Fitting a minibinder to a Collinsella sigma factor

How can a small helical protein settle against a surface where oily and aromatic side chains lie among charged ones? Covering nonpolar groups is generally favorable, but taking water away from a charge is costly unless a polar partner replaces it. That is the problem posed by this target, a sigma-70 family RNA polymerase sigma factor from Collinsella.

The target sequence, possibly a single domain, is: MVPILRRGEISPTLAQFRLYWFVALDMERQKTRRKIDLMRPEGDPRRERALYCMGRQEEVLDRAYADMREMAPTVGERAVEVITAHYLEGEDWHDLSARIGIAYDKCKKIAYRAFREYDAAT

The 64-residue starting binder, which has no reliably predicted pose, is: MSEKERKEELRRRIKRLAKLLIRGEIPDPREGILELYELISELMSPEEAMIYAGIVVTKIGDAN

Computed backbone of the complex, before any changes:
């Protein structure tokens, strides 16, 4: 085990989805820059870095959607909708709350409860 | 360089990067987290690397 990193401090499922959330937000933030970099000539270091980083982030998010499919029978459709929208697709909690008509604090509780439920089932 | 020495160097890089991220000393923490995930993946399964990188995200102080 890496000495500074300890698994027992938080829910493993929550930790994974926080990484997914970071990646989803970074992909959106980099979208315009990556479009420009991908137009550069083959062999340009900036193009190659954009291809590499984009590919790695896509792999992480593919796993994230696969994890959602595995979780769905345990956590239910509402939790899947909330977690997918916020953690995988980057929707702000306030926008999500307004869109689905569920109180802001309850949206977060739905997600955290689902992560605990999945941790308990696995 | 021996495999043991390479892994020790990887562990040192991971520890240093994680500390800098937690202290807020990395200018682009999202790129830093992706790099951290990549480095840990060289020592552990991708599933374990995702969990440990997510622990660092949590320690950066974001309550999502």
């Amino acid at each position: 085990m890496v000495p500074i990193l300890r698994r027992g401090e938080i829910s493993p499922t929550l930790a994974q989805f926080r990484l997914y959330w970071f990646v989803a937000l970074d992909m959106e933030r980099q979208k315009t820059r990556r479009k420009i970099d991908l137009m550069r000539p083959e062999g340009d270091p900036r193009r190659e870095r954009a291809l590499y980083c984009m590919g790695r982030q896509e792999e992480v998010l593919d796993r994230a959607y696969a994890d959602m499919r595995e979780m769905a029978p345990t956590v239910g459709e509402r939790a899947v909708e909330v977690i997918t929208a916020h953690y995988l697709e980057g929707e702000d909690w306030h926008d999500l709350s307004a869109r689905i008509g569920i109180a802001y604090d309850k949206c977060k509780k739905i997600a955290y409860r689902a992560f605990r439920e999945y941790d308990a089932a696995t | 360089m021996s495999e043991k020495e390479r892994k020790e160097e990887l562990r040192r890089r991971i520890k240093r990067l994680a500390k800098l991220l937690i202290r807020g000393e990395i200018p682009d923490p999202r790129e830093g987290i992706l790099e951290l995930y990549e480095l840990i993946s060289e020592l552990m399964s991708p599933e374990e690397a995702m969990i440990y990188a997510g622990i660092v995200v949590t320690k950066i102080g974001d309550a999502n």

All structures and binding outcomes here come from computer prediction, not measurement. Mutations are always in the binder, and each mutant is compared with the working design, the best so far.

What happens with K to R at position 15 and L to H at position 34? The mutant ranks worse. These positions lie in helices 1 and 2, but neither version has a dependable pose, so contacts cannot explain the result.

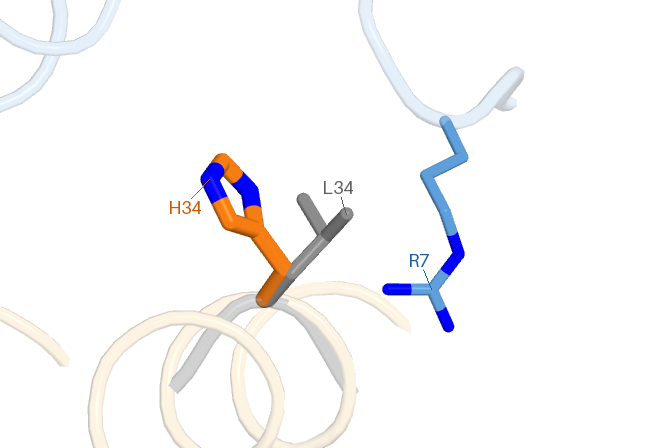
L to H at position 34 near target R7, with the old binder laid onto the new pose, the old side chain gray, the new one orange and target residues blue. In every panel, a dashed line is a polar contact in that particular model; some don't hold up in repeat predictions, and the text doesn't count them.

How about K to E at position 59 and A to S at position 63? Computed binding goes down. Reversing a charge in helix 3 and adding a hydroxyl to the tail leaves the placement uncertain, and the starting sequence stays.

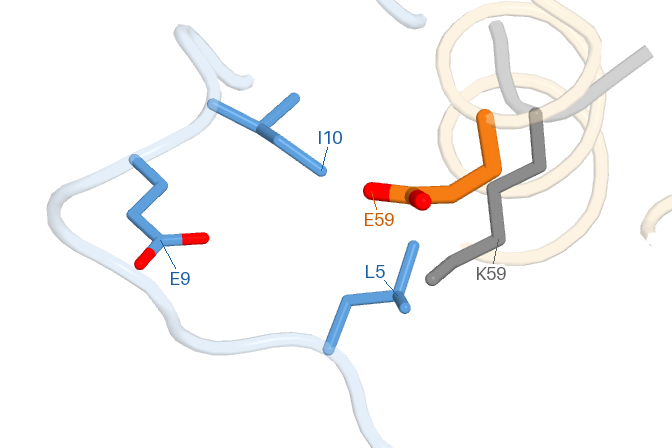
K to E at position 59, with target L5, E9 and I10.

What does N to S at position 64 do? The mutant is predicted to bind better and becomes the working design. A credible pose appears, with the terminal serine against target W21, H86 and Y87. It hydrogen bonds to target H86 and, through backbone, to target Y87 and Y112. The shorter polar side chain may fit this aromatic cluster more easily than asparagine.

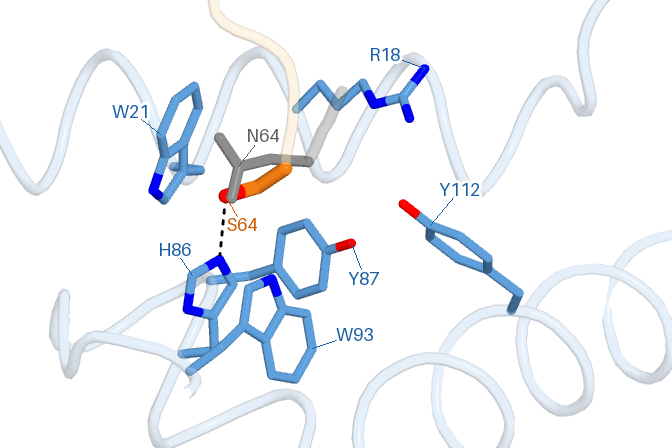
N to S at position 64, among target W21, H86, Y87, W93 and Y112.

What follows from I to V at position 14, E to M at 31, A to V at 53 and I to Y at 55? Predicted affinity falls sharply, and the pose becomes unreliable. Binder I14 and E31 only graze the target beforehand, whereas in helix 3, A53 meets target L19 and I55 meets target R7 and I10. Enlarging those two may crowd the interface, though no mutation is tested alone.

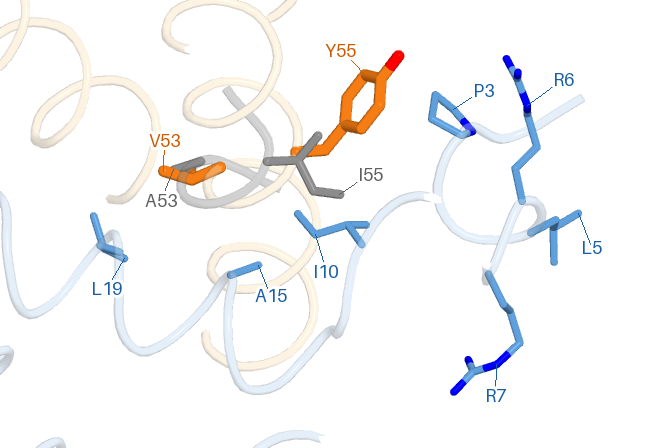
I to Y at position 55 and A to V at 53, with target R7, I10 and L19.

How does I to Q at position 22 fare? It ranks far worse. This helix 1 isoleucine rests against target I4, and with glutamine no clear pose remains. A polar amide probably substitutes poorly in a contact between hydrocarbons.

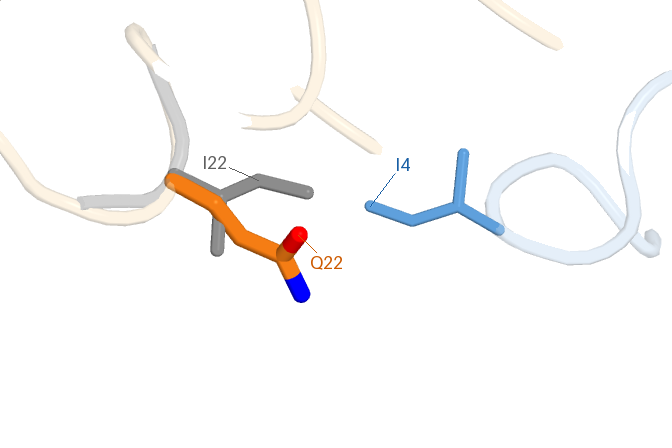
I to Q at position 22 beside target I4, with the mutant laid onto the earlier pose.

What comes of R to K at position 11, D to N at 28, T to E at 58 and S to Q at 64? Computed binding goes down steeply, leaving no trustworthy pose. Binder R11 has no steady partner, but D28 forms a salt bridge with target R29, T58 touches target I10 and hydrogen bonds to target R18, and S64 occupies the aromatic cluster. Disturbing any of these could contribute.

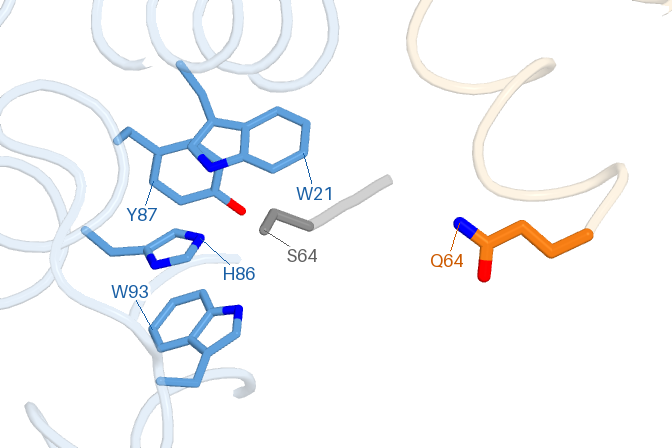
S to Q at position 64, laid onto the earlier pose, with target W21, H86, Y87 and W93.

And P to L at position 46? The mutant is predicted to bind worse. The proline, early in helix 3, lies against target R63, while leucine leaves the binder without a settled placement. It may add bulk while offering the charged arginine no polar partner.

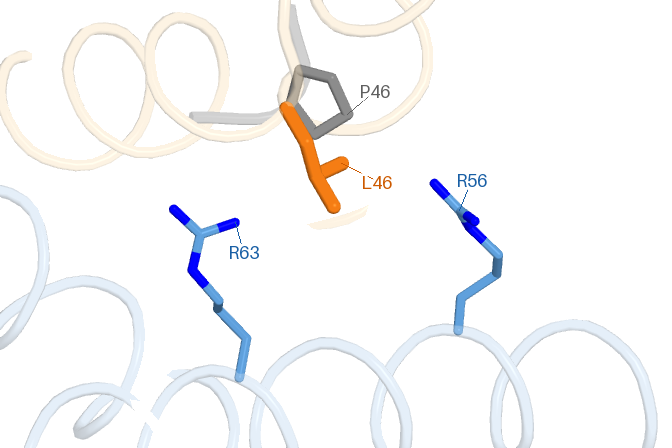
P to L at position 46, with target R56 and R63.

What is the effect of E to F at position 38? Predicted affinity rises greatly, and the mutation is kept. From helix 2, glutamate contacts target Y52, whereas phenylalanine reaches target Y52, C53 and R56. A flat ring plausibly covers this patch without the cost of burying a carboxylate. Elsewhere, binder S41 gains a hydrogen bond to target R56, binder V56 meets target L5, and binder K59 forms a salt bridge with target E9.

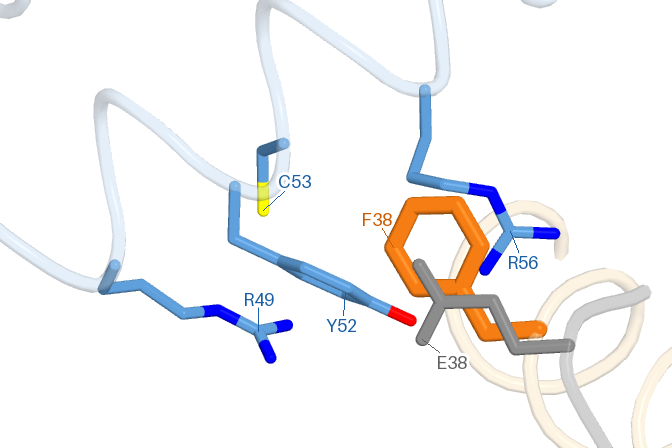
E to F at position 38, with target R49, Y52, C53 and R56.

What about Y to H at position 37, next door? This mutant ranks far worse and cannot be placed with confidence. Tyrosine lies against target L19 and V60, and the smaller, more polar histidine probably covers these nonpolar residues poorly.

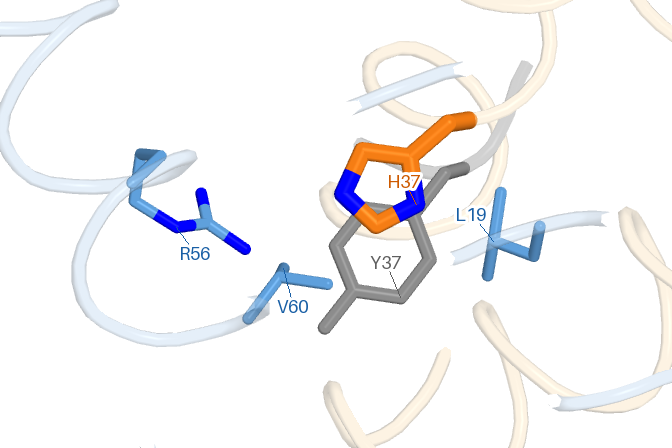
Y to H at position 37, with target L19, R56 and V60.

How do P to E at position 46 and M to A at position 50 fare together? Computed binding goes up substantially, and both are carried forward. Glutamate adds a salt bridge to the contact with target R63. A turn along helix 3, methionine touches target L19, Y20, V60 and R63, while alanine sits against target Q16 and L19. Binder E31 also pairs with target R49, and binder S64 gains a hydrogen bond to target W93, although some packing is lost. Charge pairing and a closer helix approach are both plausible causes, but they are not separated here.

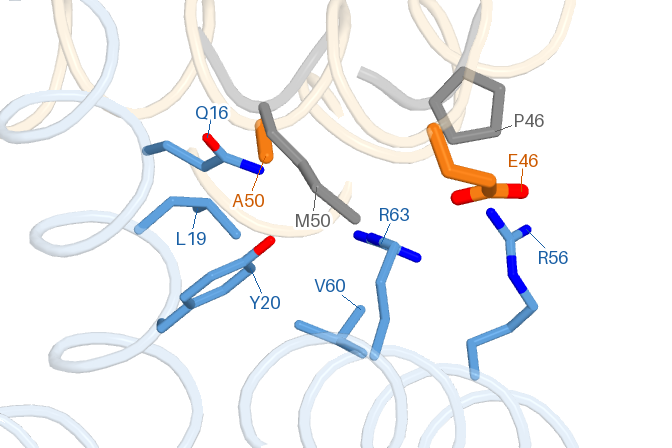
M to A at position 50 and P to E at 46, with target Q16, L19, Y20, V60 and R63.

What does D to S at position 62 do? Predicted affinity falls. Both tail residues only brush target W21, and serine also grazes target F22. Binder L34 loses its contact with target F22 while binder I14 gains one with target V2, so the contacts give no clear explanation.

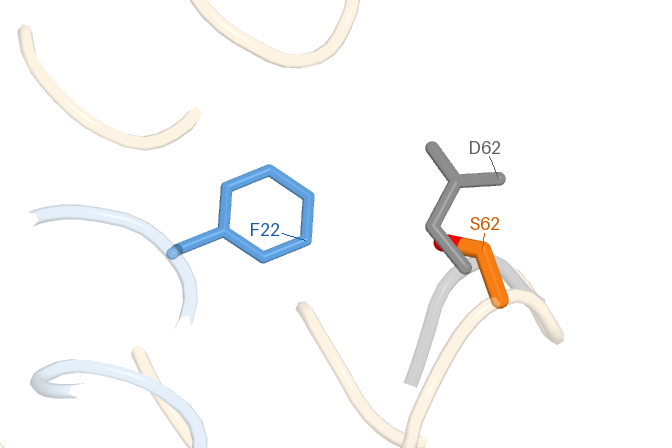
D to S at position 62, beside target F22.

What results from I to A at position 26, E to R at 47, K to A at 59 and D to E at 62? The mutant ranks better and becomes the working design. In helix 3, E47 hardly reaches target Q16, but arginine lies against it and hydrogen bonds to target T13 and Q16. The longer E62 reaches target F22. Position 26 has no steady contact either way, and position 59 gives up only glancing ones. Positions 47 and 62 look the likeliest contributors, though neither is isolated and other contacts shift, including the loss of binder I22 against target I4.

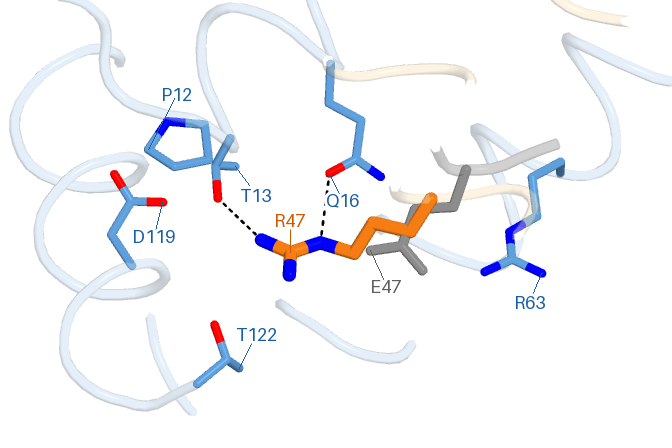
E to R at position 47, with target P12, T13 and Q16.

What happens with E to Q at position 46? Computed binding is about unchanged, so glutamate stays. A hydrogen bond replaces the salt bridge to target R63. Alongside the earlier leucine mutant, this suggests that a polar partner suits the arginine and a full charge is unnecessary.

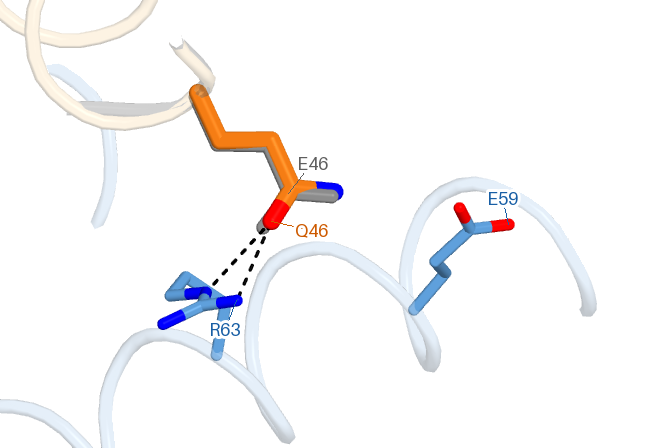
E to Q at position 46, with target E59 and R63.

How about E to K at position 8, R to L at 30, I to V at 51 and S to W at 64? The mutant is predicted to bind worse. Position 8 stays out of contact, and position 51 keeps target P12. Leucine at 30 retains target F22 and D26 while removing a positive charge near target R29. Tryptophan, however, loses all the serine's contacts, including hydrogen bonds to target H86, Y87, W93 and Y112. That loss is a likely but unproven cause.

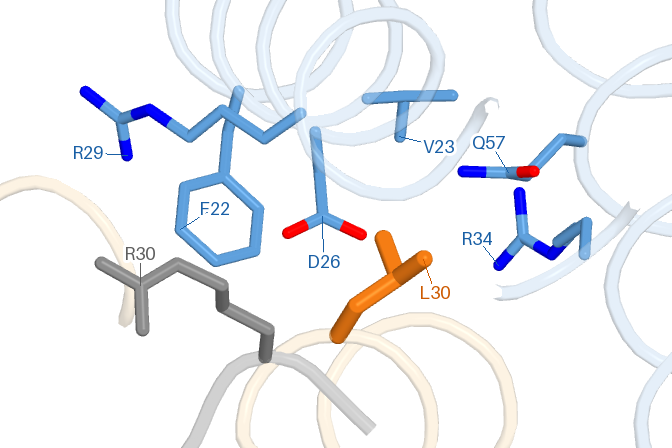
R to L at position 30, with target F22, V23, D26, R29 and Q57.

What does G to I at position 54 bring? Predicted affinity falls steeply, and the pose is no longer dependable. This helix 3 glycine just skims target A15, R18 and L19. A branched side chain probably has no room there, so even a faint contact can mark a demanding position.

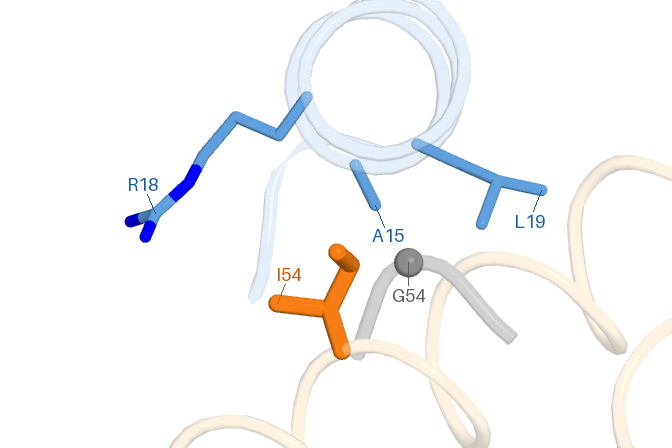
G to I at position 54, with target A15, R18 and L19.

Where does K to A at position 15 rank? It comes out about level and is not adopted. Lysine in helix 1 grazes target M1 and P3, while alanine rests on that proline. The long, charged side chain appears dispensable.

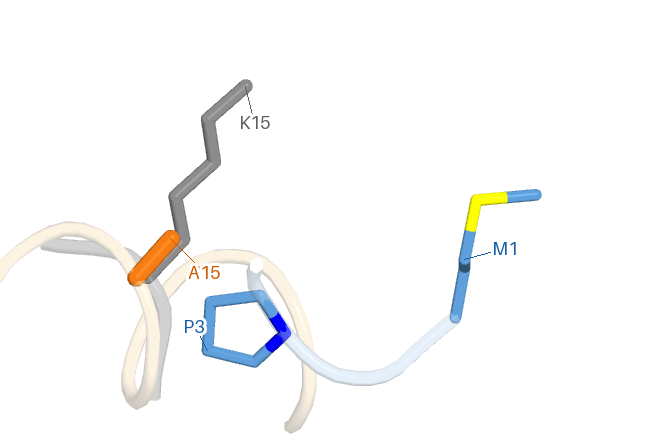
K to A at position 15, with target M1 and P3.

What is the effect of I to M at position 51? Predicted affinity holds roughly steady, and isoleucine stays. Methionine keeps target P12 and adds target R7, but binder R47 loses its hydrogen bonds to target T13 and Q16. Gains and losses may cancel.

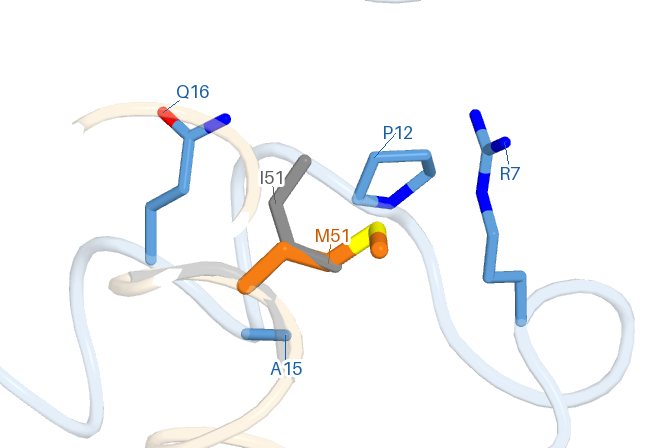
I to M at position 51, with target R7, P12, A15 and Q16.

The best design overall carries A26, F38, E46, R47, A50, A59, E62 and S64. It ranks far better than the start and has a confidently predicted interface. Its sequence is: MSEKERKEELRRRIKRLAKLLIRGEAPDPREGILELYFLISELMSEREAAIYAGIVVTAIGEAS

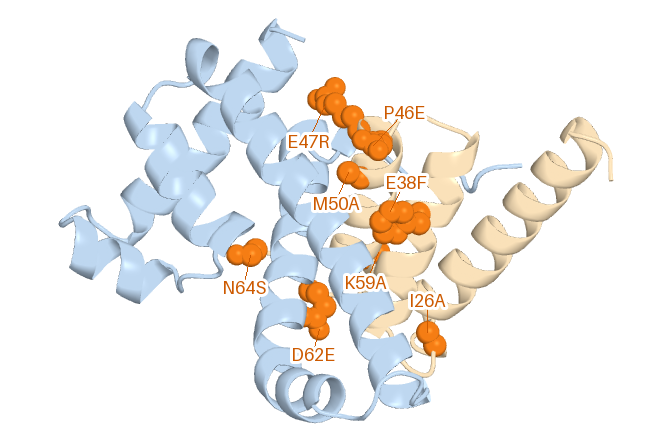
The final complex, with the target pale blue, the binder pale orange and side chains that differ from the start as orange spheres.

What, then, does this target want? The predictions favor large aromatic side chains on binder helix 2, with Y37 against target L19 and V60, and F38 against target R56, E59 and V60 in the final pose. On helix 3 they favor glutamate or glutamine at 46 for target R63 and glycine at 54. With less certainty, since these changed only in groups, they favor alanine at 50 and 53, arginine at 47 for target T13 and Q16, and threonine at 58 for target R18. In the tail they favor an acidic residue at 62 and a small, polar serine at 64 among the target's aromatic rings. The changes to avoid, by these predictions, are bulk at 54 and probably 64, leucine at 46, histidine at 37, and glutamine in place of the nonpolar isoleucine at 22.